Mutating an antibody Fv against a Pseudomonadota antibiotic biosynthesis monooxygenase

This site on antibiotic biosynthesis monooxygenase from Pseudomonadota poses a mixed chemical problem. A helical surface rich in leucine, phenylalanine and proline lies beside a strand with exposed backbone and charged side chains, so a binder must bury one while satisfying the other. All structures are predicted, and each effect comes from comparing computed interfaces rather than from measurement.

Target: MIIVAGYLTVDPGQLTTFERAIAEVVDTVRKEDGCLHYSVLAEDRERGRINVTEVWRDQAAVDTHLAQPWIKDLFARVLPLIKSTDAPIYEVVGVRERHG

Starting Fv: VH: QVQLQESGPGLVKPSETLSLTCTVSGGSDDYDIDIWGWIRQPPGKGLEWIGSILSGESTNYNPSLKSRVTISVDTSKNQFSLKMNSMTAADTAVYYCARDLFNLREFLEHGIFLAFDYWGQGTLVTVSS VL: QSALTQPPSVSGAPGQRVAISCTGSSANSDDRYFIHWYQQLPRTAPKLLIYGNNNRASGVPDRFSGSQSGTSASLVITGLQPEDEADYFCQSSGGFKAAWVFGTGTKVTVL

Here is the predicted structure of the unmutated complex.
Amino acid sequence: MIIVAGYLTVDPGQLTTFERAIAEVVDTVRKEDGCLHYSVLAEDRERGRINVTEVWRDQAAVDTHLAQPWIKDLFARVLPLIKSTDAPIYEVVGVRERHG
Amino acid sequence: QVQLQESGPGLVKPSETLSLTCTVSGGSDDYDIDIWGWIRQPPGKGLEWIGSILSGESTNYNPSLKSRVTISVDTSKNQFSLKMNSMTAADTAVYYCARDLFNLREFLEHGIFLAFDYWGQGTLVTVSS
Amino acid sequence: QSALTQPPSVSGAPGQRVAISCTGSSANSDDRYFIHWYQQLPRTAPKLLIYGNNNRASGVPDRFSGSQSGTSASLVITGLQPEDEADYFCQSSGGFKAAWVFGTGTKVTVL
């Protein structure tokens, strides 16, 4: 299991443009085989801070996601807007069920 | 293997516009998005980033140079260009074009991008009357 | 943007270890950045050595390594060789819209 969790920062005036680009693909991403969770949402609009949380079944699911024909076009639209990234990738050793 | 070559005048008069072109050859399938940069180095001094262009449309410029600089791309000729207005003696330098190391997997796996992995040989531009 | 600060020069005998510091990134920003390192031999273009703090570029010997701790980064050369005599520059980068900043440069002299 692979988790991507952290933040992106864009100029606040670019945030709506970023959100539109993500909105075009989010439903497609959530239907991909091995996508367990996908959320890219503004956390602080005044600072242009965006929360990123992705959960993938395995590295093969991530690789298939990155090979999608629309990925290059998505990143061509969003990379020009990005000031910083801090969204580490975690390799998960186990999952425990939460009771109560 | 990617090769970059700068071309343009070696001598520019004060107040004139510098126009340089970088020709890209030996392309590869190993880059996902085109990010190109211009960097300069005054003789005996350090490196100064001038600006970068992403996907031939989006630019980011050094704030100290921004008012004088335009970077553009001609995809039909595999070229990108630098124009710098109002040249002065302080602009005398070796000018480099460079490719930004961008790999979508490296970015998503490590958050790493924006290093210059390929450089042209550089061209000396002297500003003198 | 001010340039990243590097020592103007560092020297060592062949076989020794030298280290080059790179400092000046703002600690009061939420923005993450990476440090890259370039070698510039006399009268040549810069060559990428280390990217993303600690990854060696293709063909770079393993005696070159990079690290980052807090607001400081280092390039380390072990087993110093005569051909390592060059200028070395760090560079910080964030996203495309961030400032792209080079360090002041360090001359490495092999004694």

Numbering is sequential along each chain, not by an antibody scheme.

1. Heavy-chain S55G/light-chain F96L. S55, in CDR-H2, grazes target A76; F96, in CDR-L3, rests on target P80 and makes a backbone hydrogen bond with target I82. The result: a worse predicted binder. G55 has no stable contact, and L96 touches target L79 and P80 without the hydrogen bond. Weaker anchoring of CDR-L3 may contribute, but the two mutations are not separated here.

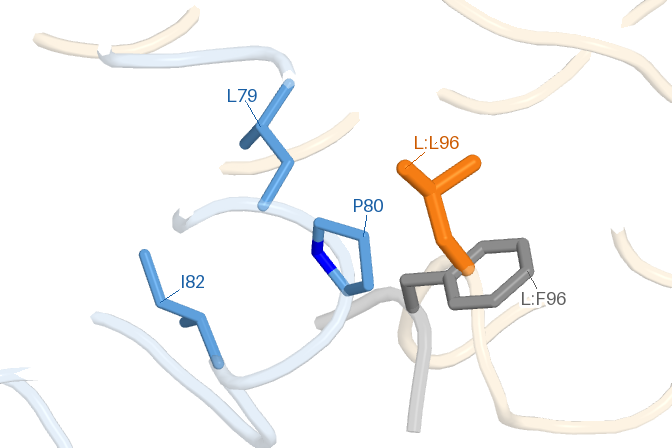
Light-chain F96L near target L79, P80 and I82, with the old side chain gray, the new one orange and target residues blue. These views use one predicted model apiece and draw its polar contacts as dashes; the discussion ignores those that don't recur across predictions.

2. Heavy-chain F102N/L108I. In CDR-H3, F102 lies against target L79, and L108 against target L66 and F75. The variant is expected to bind on par with the best design so far, still the starting Fv. N102 loses contact and I108 turns to target I89, suggesting that neither original contact is essential.

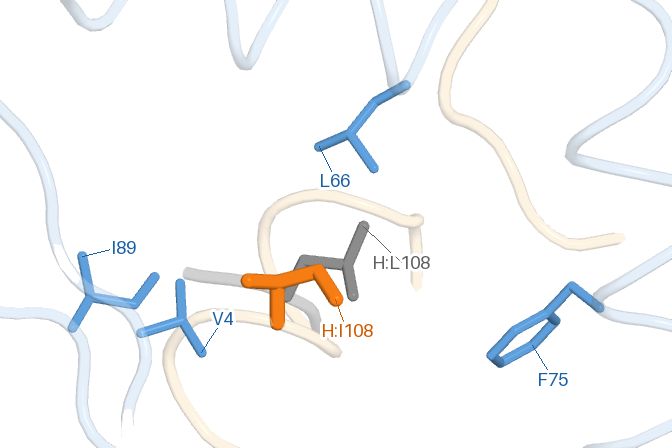
Heavy-chain L108I with target V4, L66, F75 and I89.

3. Light-chain G95Y/K97E. In CDR-L3, G95 and K97 form backbone hydrogen bonds with target K83 and I82 respectively, and K97 also leans on K83. With these mutations, the modelled complex stays about as strong. Both bonds disappear, while Y95 meets target K83 and E97 meets target P80. Side-chain packing perhaps compensates.

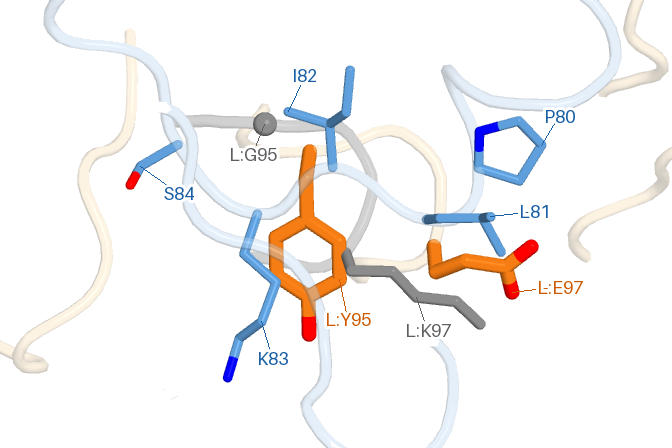
Light-chain G95Y/K97E along target P80 to S84.

4. Heavy-chain F102I/L108M. These replace the CDR-H3 residues covering target L79 and target L66 and F75 respectively. Against the target, the pair makes for an essentially unchanged binder in prediction. I102 keeps target L79, and flexible M108 reaches target V4 and L66, apparently exchanging one nonpolar fit for another.

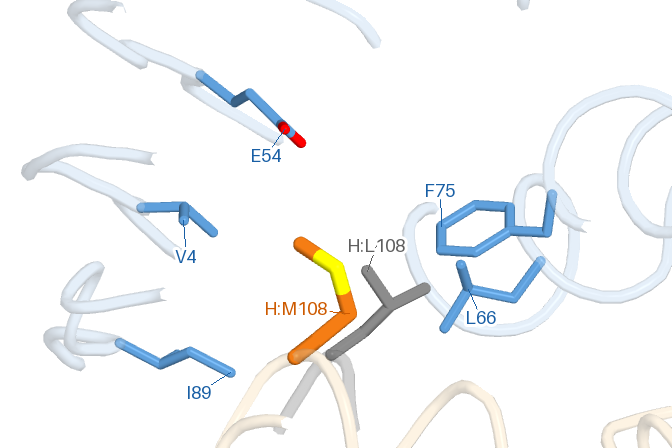
Heavy-chain L108M with target V4, L66, F75 and I89.

5. Heavy-chain L54F. This CDR-H2 leucine spans target L79 and P80. The mutation seems to leave predicted affinity intact. F54 contacts only P80; aromatic rings pack well on proline, which may offset the lost contact.

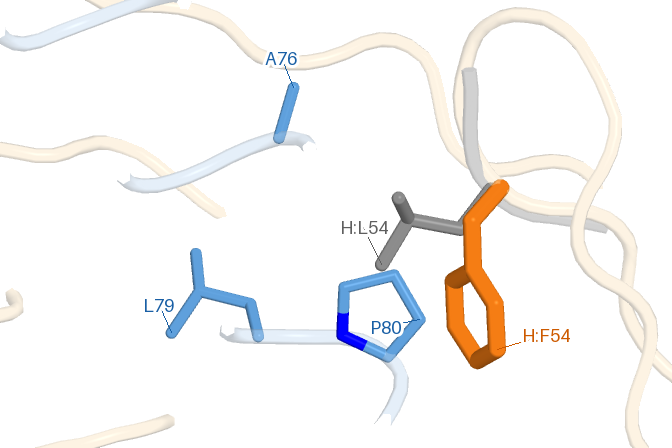
Heavy-chain L54F beside target A76, L79 and P80.

6. Heavy-chain L104H/L108G. Both CDR-H3 leucines sit against target L66 and F75. The computed interaction with the target is largely unaffected. H104 hydrogen-bonds to the backbone of target L66 and touches target K72 and F75, while G108 pairs with the backbone of target A87. These bonds may make up for lost leucine packing and for two CDR-L3 bonds to target I82 that also vanish.

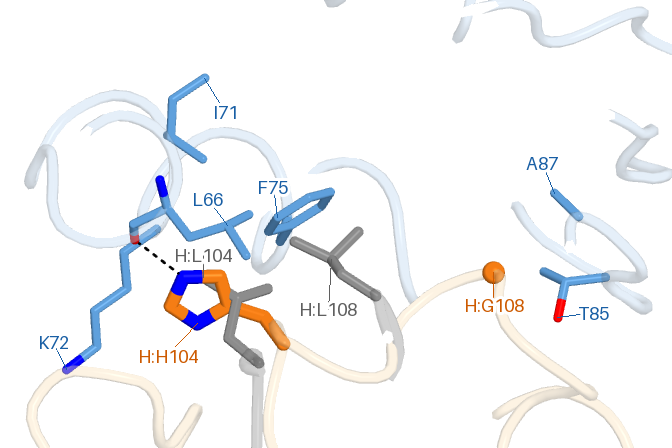
Heavy-chain L104H/L108G with target L66, K72, F75 and A87.

7. Heavy-chain S55Y/G111L. S55 in CDR-H2 and G111 in CDR-H3 only brush target A76 and T85 respectively. The result: no real change in predicted binding. The larger residues now pack against those same partners, but heavy-chain F107 leaves target L79, possibly cancelling the gain.

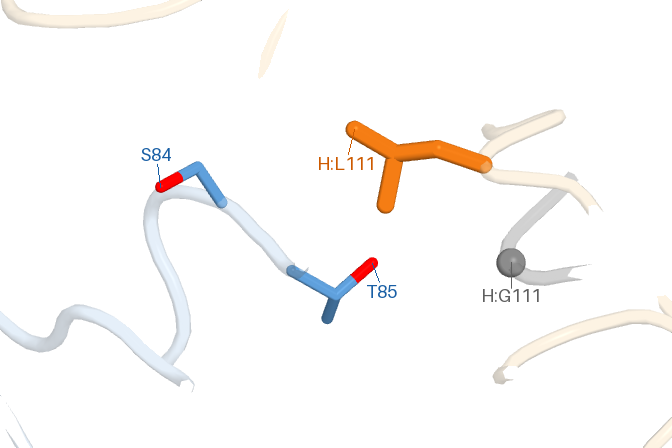
Heavy-chain G111L beside target S84 and T85.

8. Heavy-chain R105Q/light-chain F96W. R105, in CDR-H3, forms a salt bridge with target D63, and F96 engages target P80 and I82. Predicted binding will presumably match that of the best design so far. Q105 settles on target L66, and W96 retains target P80 without the I82 bond. The salt bridge looks replaceable, at least in this combination.

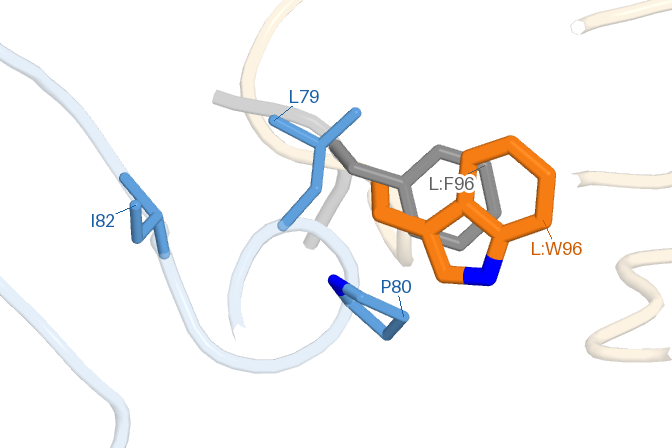
Light-chain F96W with target L79, P80 and I82.

9. Heavy-chain I33G. This CDR-H1 isoleucine presses on target F75. Owing to I33G, the modelled complex weakens. G33 holds no lasting contact, probably leaving the aromatic ring less covered; glycine may also loosen the loop.

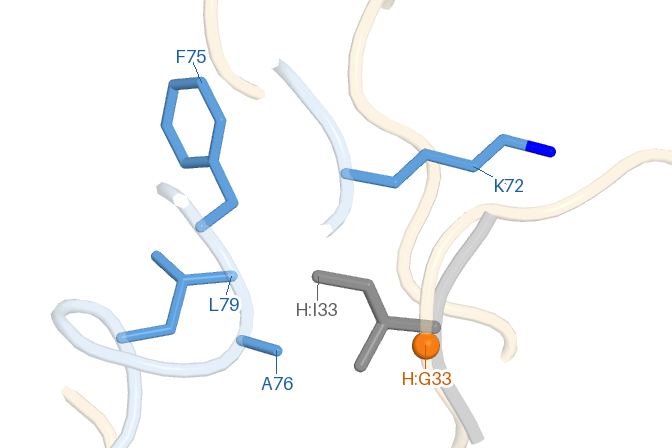
Heavy-chain I33G facing target K72, F75, A76 and L79.

10. Heavy-chain I33L. The same neighbor of target F75 becomes its isomer. Against the target, I33L makes for a comparable predicted binder. L33 contacts target F75 and A76. Taken with glycine, this suggests that nonpolar bulk on F75 matters more than its exact branching.

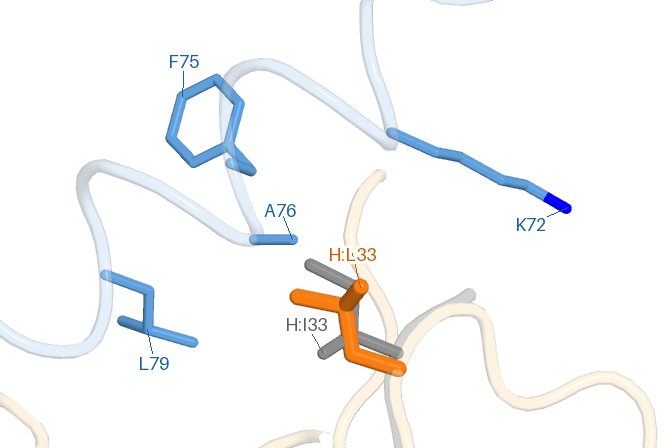
Heavy-chain I33L facing target K72, F75, A76 and L79.

11. Heavy-chain S55H/light-chain F96G. S55 skims target A76, while F96 holds target P80 and I82. The pair seems to leave computed affinity about where it was. G96 only skirts target P80 to K83, but H55 touches target K72 and hydrogen-bonds to target D73. That polar contact may balance the missing ring, though neither mutation is tested alone.

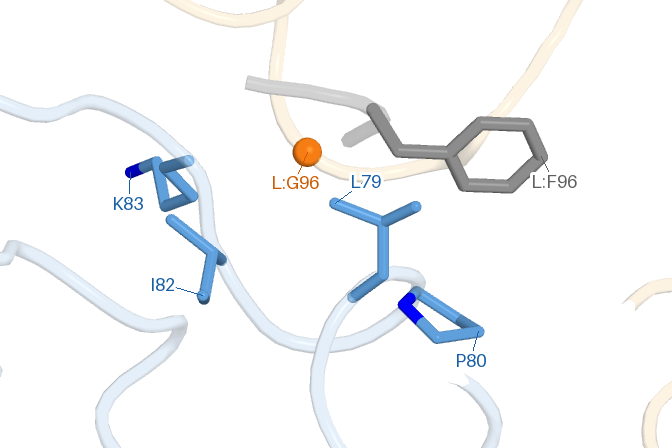
Light-chain F96G near target L79, P80, I82 and K83.

12. Light-chain F96L. The residue on target P80 and I82 now changes by itself. The predicted interaction suffers. L96 shifts to target L79, and both it and light-chain K97 lose their bonds to target I82. This mutation could therefore account for candidate 1. The lost bonds cannot be the whole explanation, since candidate 8 tolerates their absence.

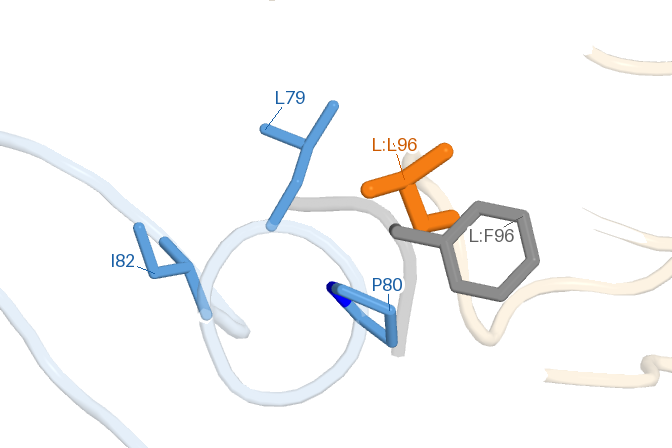
Light-chain F96L with target L79, P80 and I82.

13. Light-chain F96H. Histidine replaces the phenyl ring on target P80, at the position bonded to target I82. The result: a far worse predicted binder. The model cannot place this Fv reliably, so there are no contacts to interpret. A polar ring may be costly to bury here, but that is conjecture.

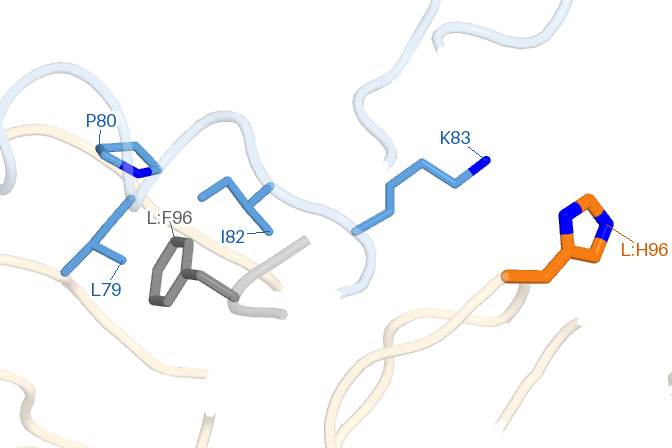
Light-chain F96H overlaid on the earlier pose, near target L79, P80, I82 and K83.

14. Heavy-chain I33M/F102K. I33 covers target F75, and F102 covers target L79. The variant is expected to bind more weakly than the best design so far. M33 moves to target L79, K102 finds no steady partner, and heavy-chain F107 loses target T85. Uncovering F75 would echo I33G, although the new charge could also be responsible.

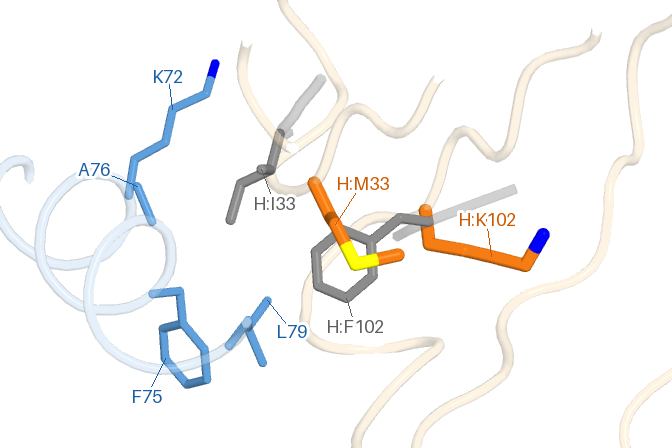
Heavy-chain I33M/F102K with target K72, F75, A76 and L79.

15. Heavy-chain G56T. This CDR-H2 glycine has no consistent target contact. Owing to G56T, the modelled complex strengthens, and this becomes the best design so far, the first mutation carried forward. T56 lightly touches target A76, and heavy-chain I33 gains target K72. Such modest contacts hardly explain the improvement; threonine may also steady the loop.

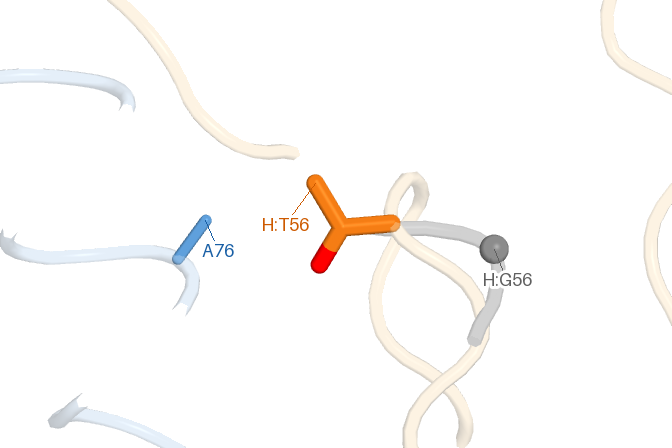
Heavy-chain G56T near target A76, with the earlier binder overlaid on the variant's pose.

16. Heavy-chain L54R/F107Y. In the G56T design, L54 rests on target P80, and F107 of CDR-H3 on target F75 and T85. Against the target, the pair makes for a much worse predicted binder, and is dropped. No trustworthy pose emerges. Both mutations bring polar groups to largely nonpolar contacts, a plausible penalty that cannot be assigned to either alone.

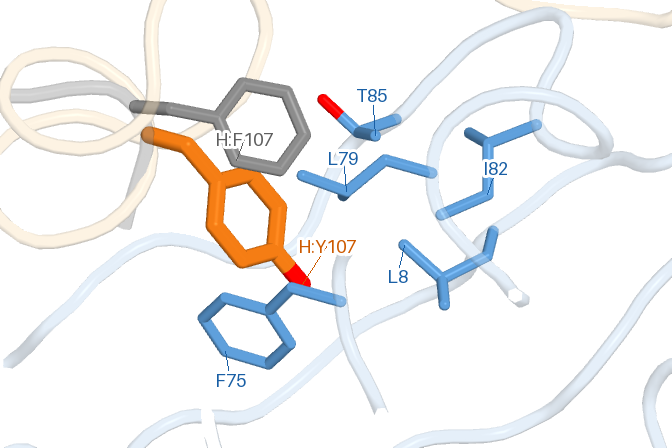
Heavy-chain F107Y with target L8, F75, L79, I82 and T85.

17. Heavy-chain S58A/L108K. Also in the G56T design, S58 of CDR-H2 touches target P80, and L108 touches target L66 and F75. The pair seems to enhance predicted affinity, and is kept. A58 stays on target P80, K108 just reaches target Q59 and I89, and heavy-chain L104 gains target K72. Alanine may suit proline better than a hydroxyl does, and position 108 has accepted varied replacements, but the individual contributions remain unknown.

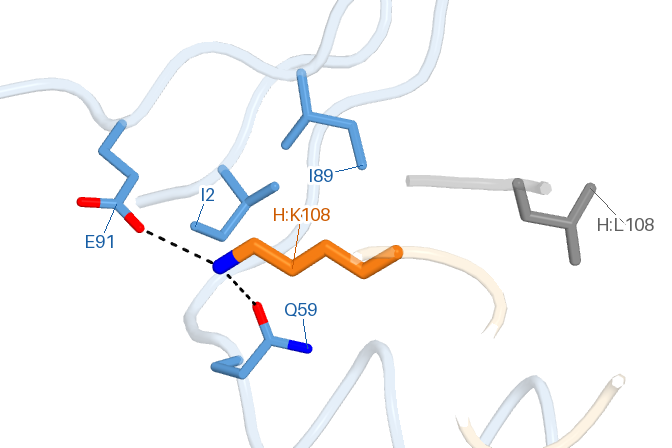
Heavy-chain L108K near target I2, Q59, I89 and E91, with the earlier binder overlaid on the variant's pose.

The best design overall carries heavy-chain G56T/S58A/L108K. It is predicted to bind far better than the starting Fv, with a confidently modelled interface.

Final Fv: VH: QVQLQESGPGLVKPSETLSLTCTVSGGSDDYDIDIWGWIRQPPGKGLEWIGSILSTEATNYNPSLKSRVTISVDTSKNQFSLKMNSMTAADTAVYYCARDLFNLREFKEHGIFLAFDYWGQGTLVTVSS VL: QSALTQPPSVSGAPGQRVAISCTGSSANSDDRYFIHWYQQLPRTAPKLLIYGNNNRASGVPDRFSGSQSGTSASLVITGLQPEDEADYFCQSSGGFKAAWVFGTGTKVTVL

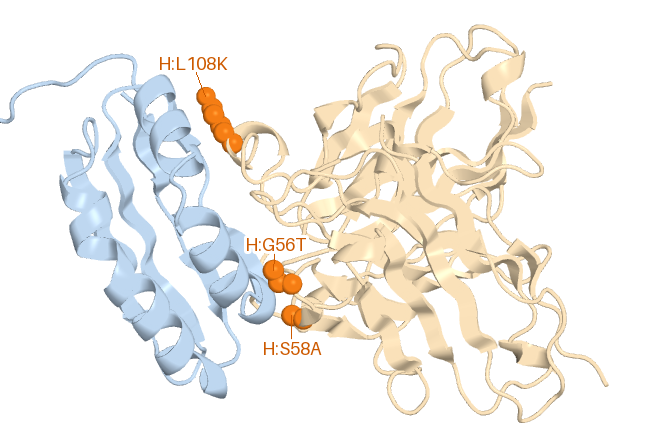
The final complex, with the target pale blue, the binder pale orange and side chains that differ from the start as orange spheres.

The predictions favor nonpolar cover over target F75, A76, L79 and P80. Heavy-chain position 33 suits isoleucine or leucine, position 54 takes leucine or phenylalanine, and F107 remains on target F75, with heavy-chain L104, F102 and I112 completing the patch. In CDR-H2, threonine at 56 is favored, as is alanine at 58 when paired with heavy-chain K108. Position 108 itself need not be hydrophobic.

Along the strand, the favored design keeps light-chain F96 on target P80 and backbone bonds from CDR-L3 to target I82 and K83. Light-chain D30, D31 and R32 provide polar partners for target R47, T9 and D86 respectively, though the R47 salt bridge is often lost without a net predicted cost.

The predictions argue against glycine at heavy-chain 33, leucine or especially histidine at light-chain 96, and the heavy-chain pairs I33M/F102K and L54R/F107Y, both of which bring charge to the nonpolar patch.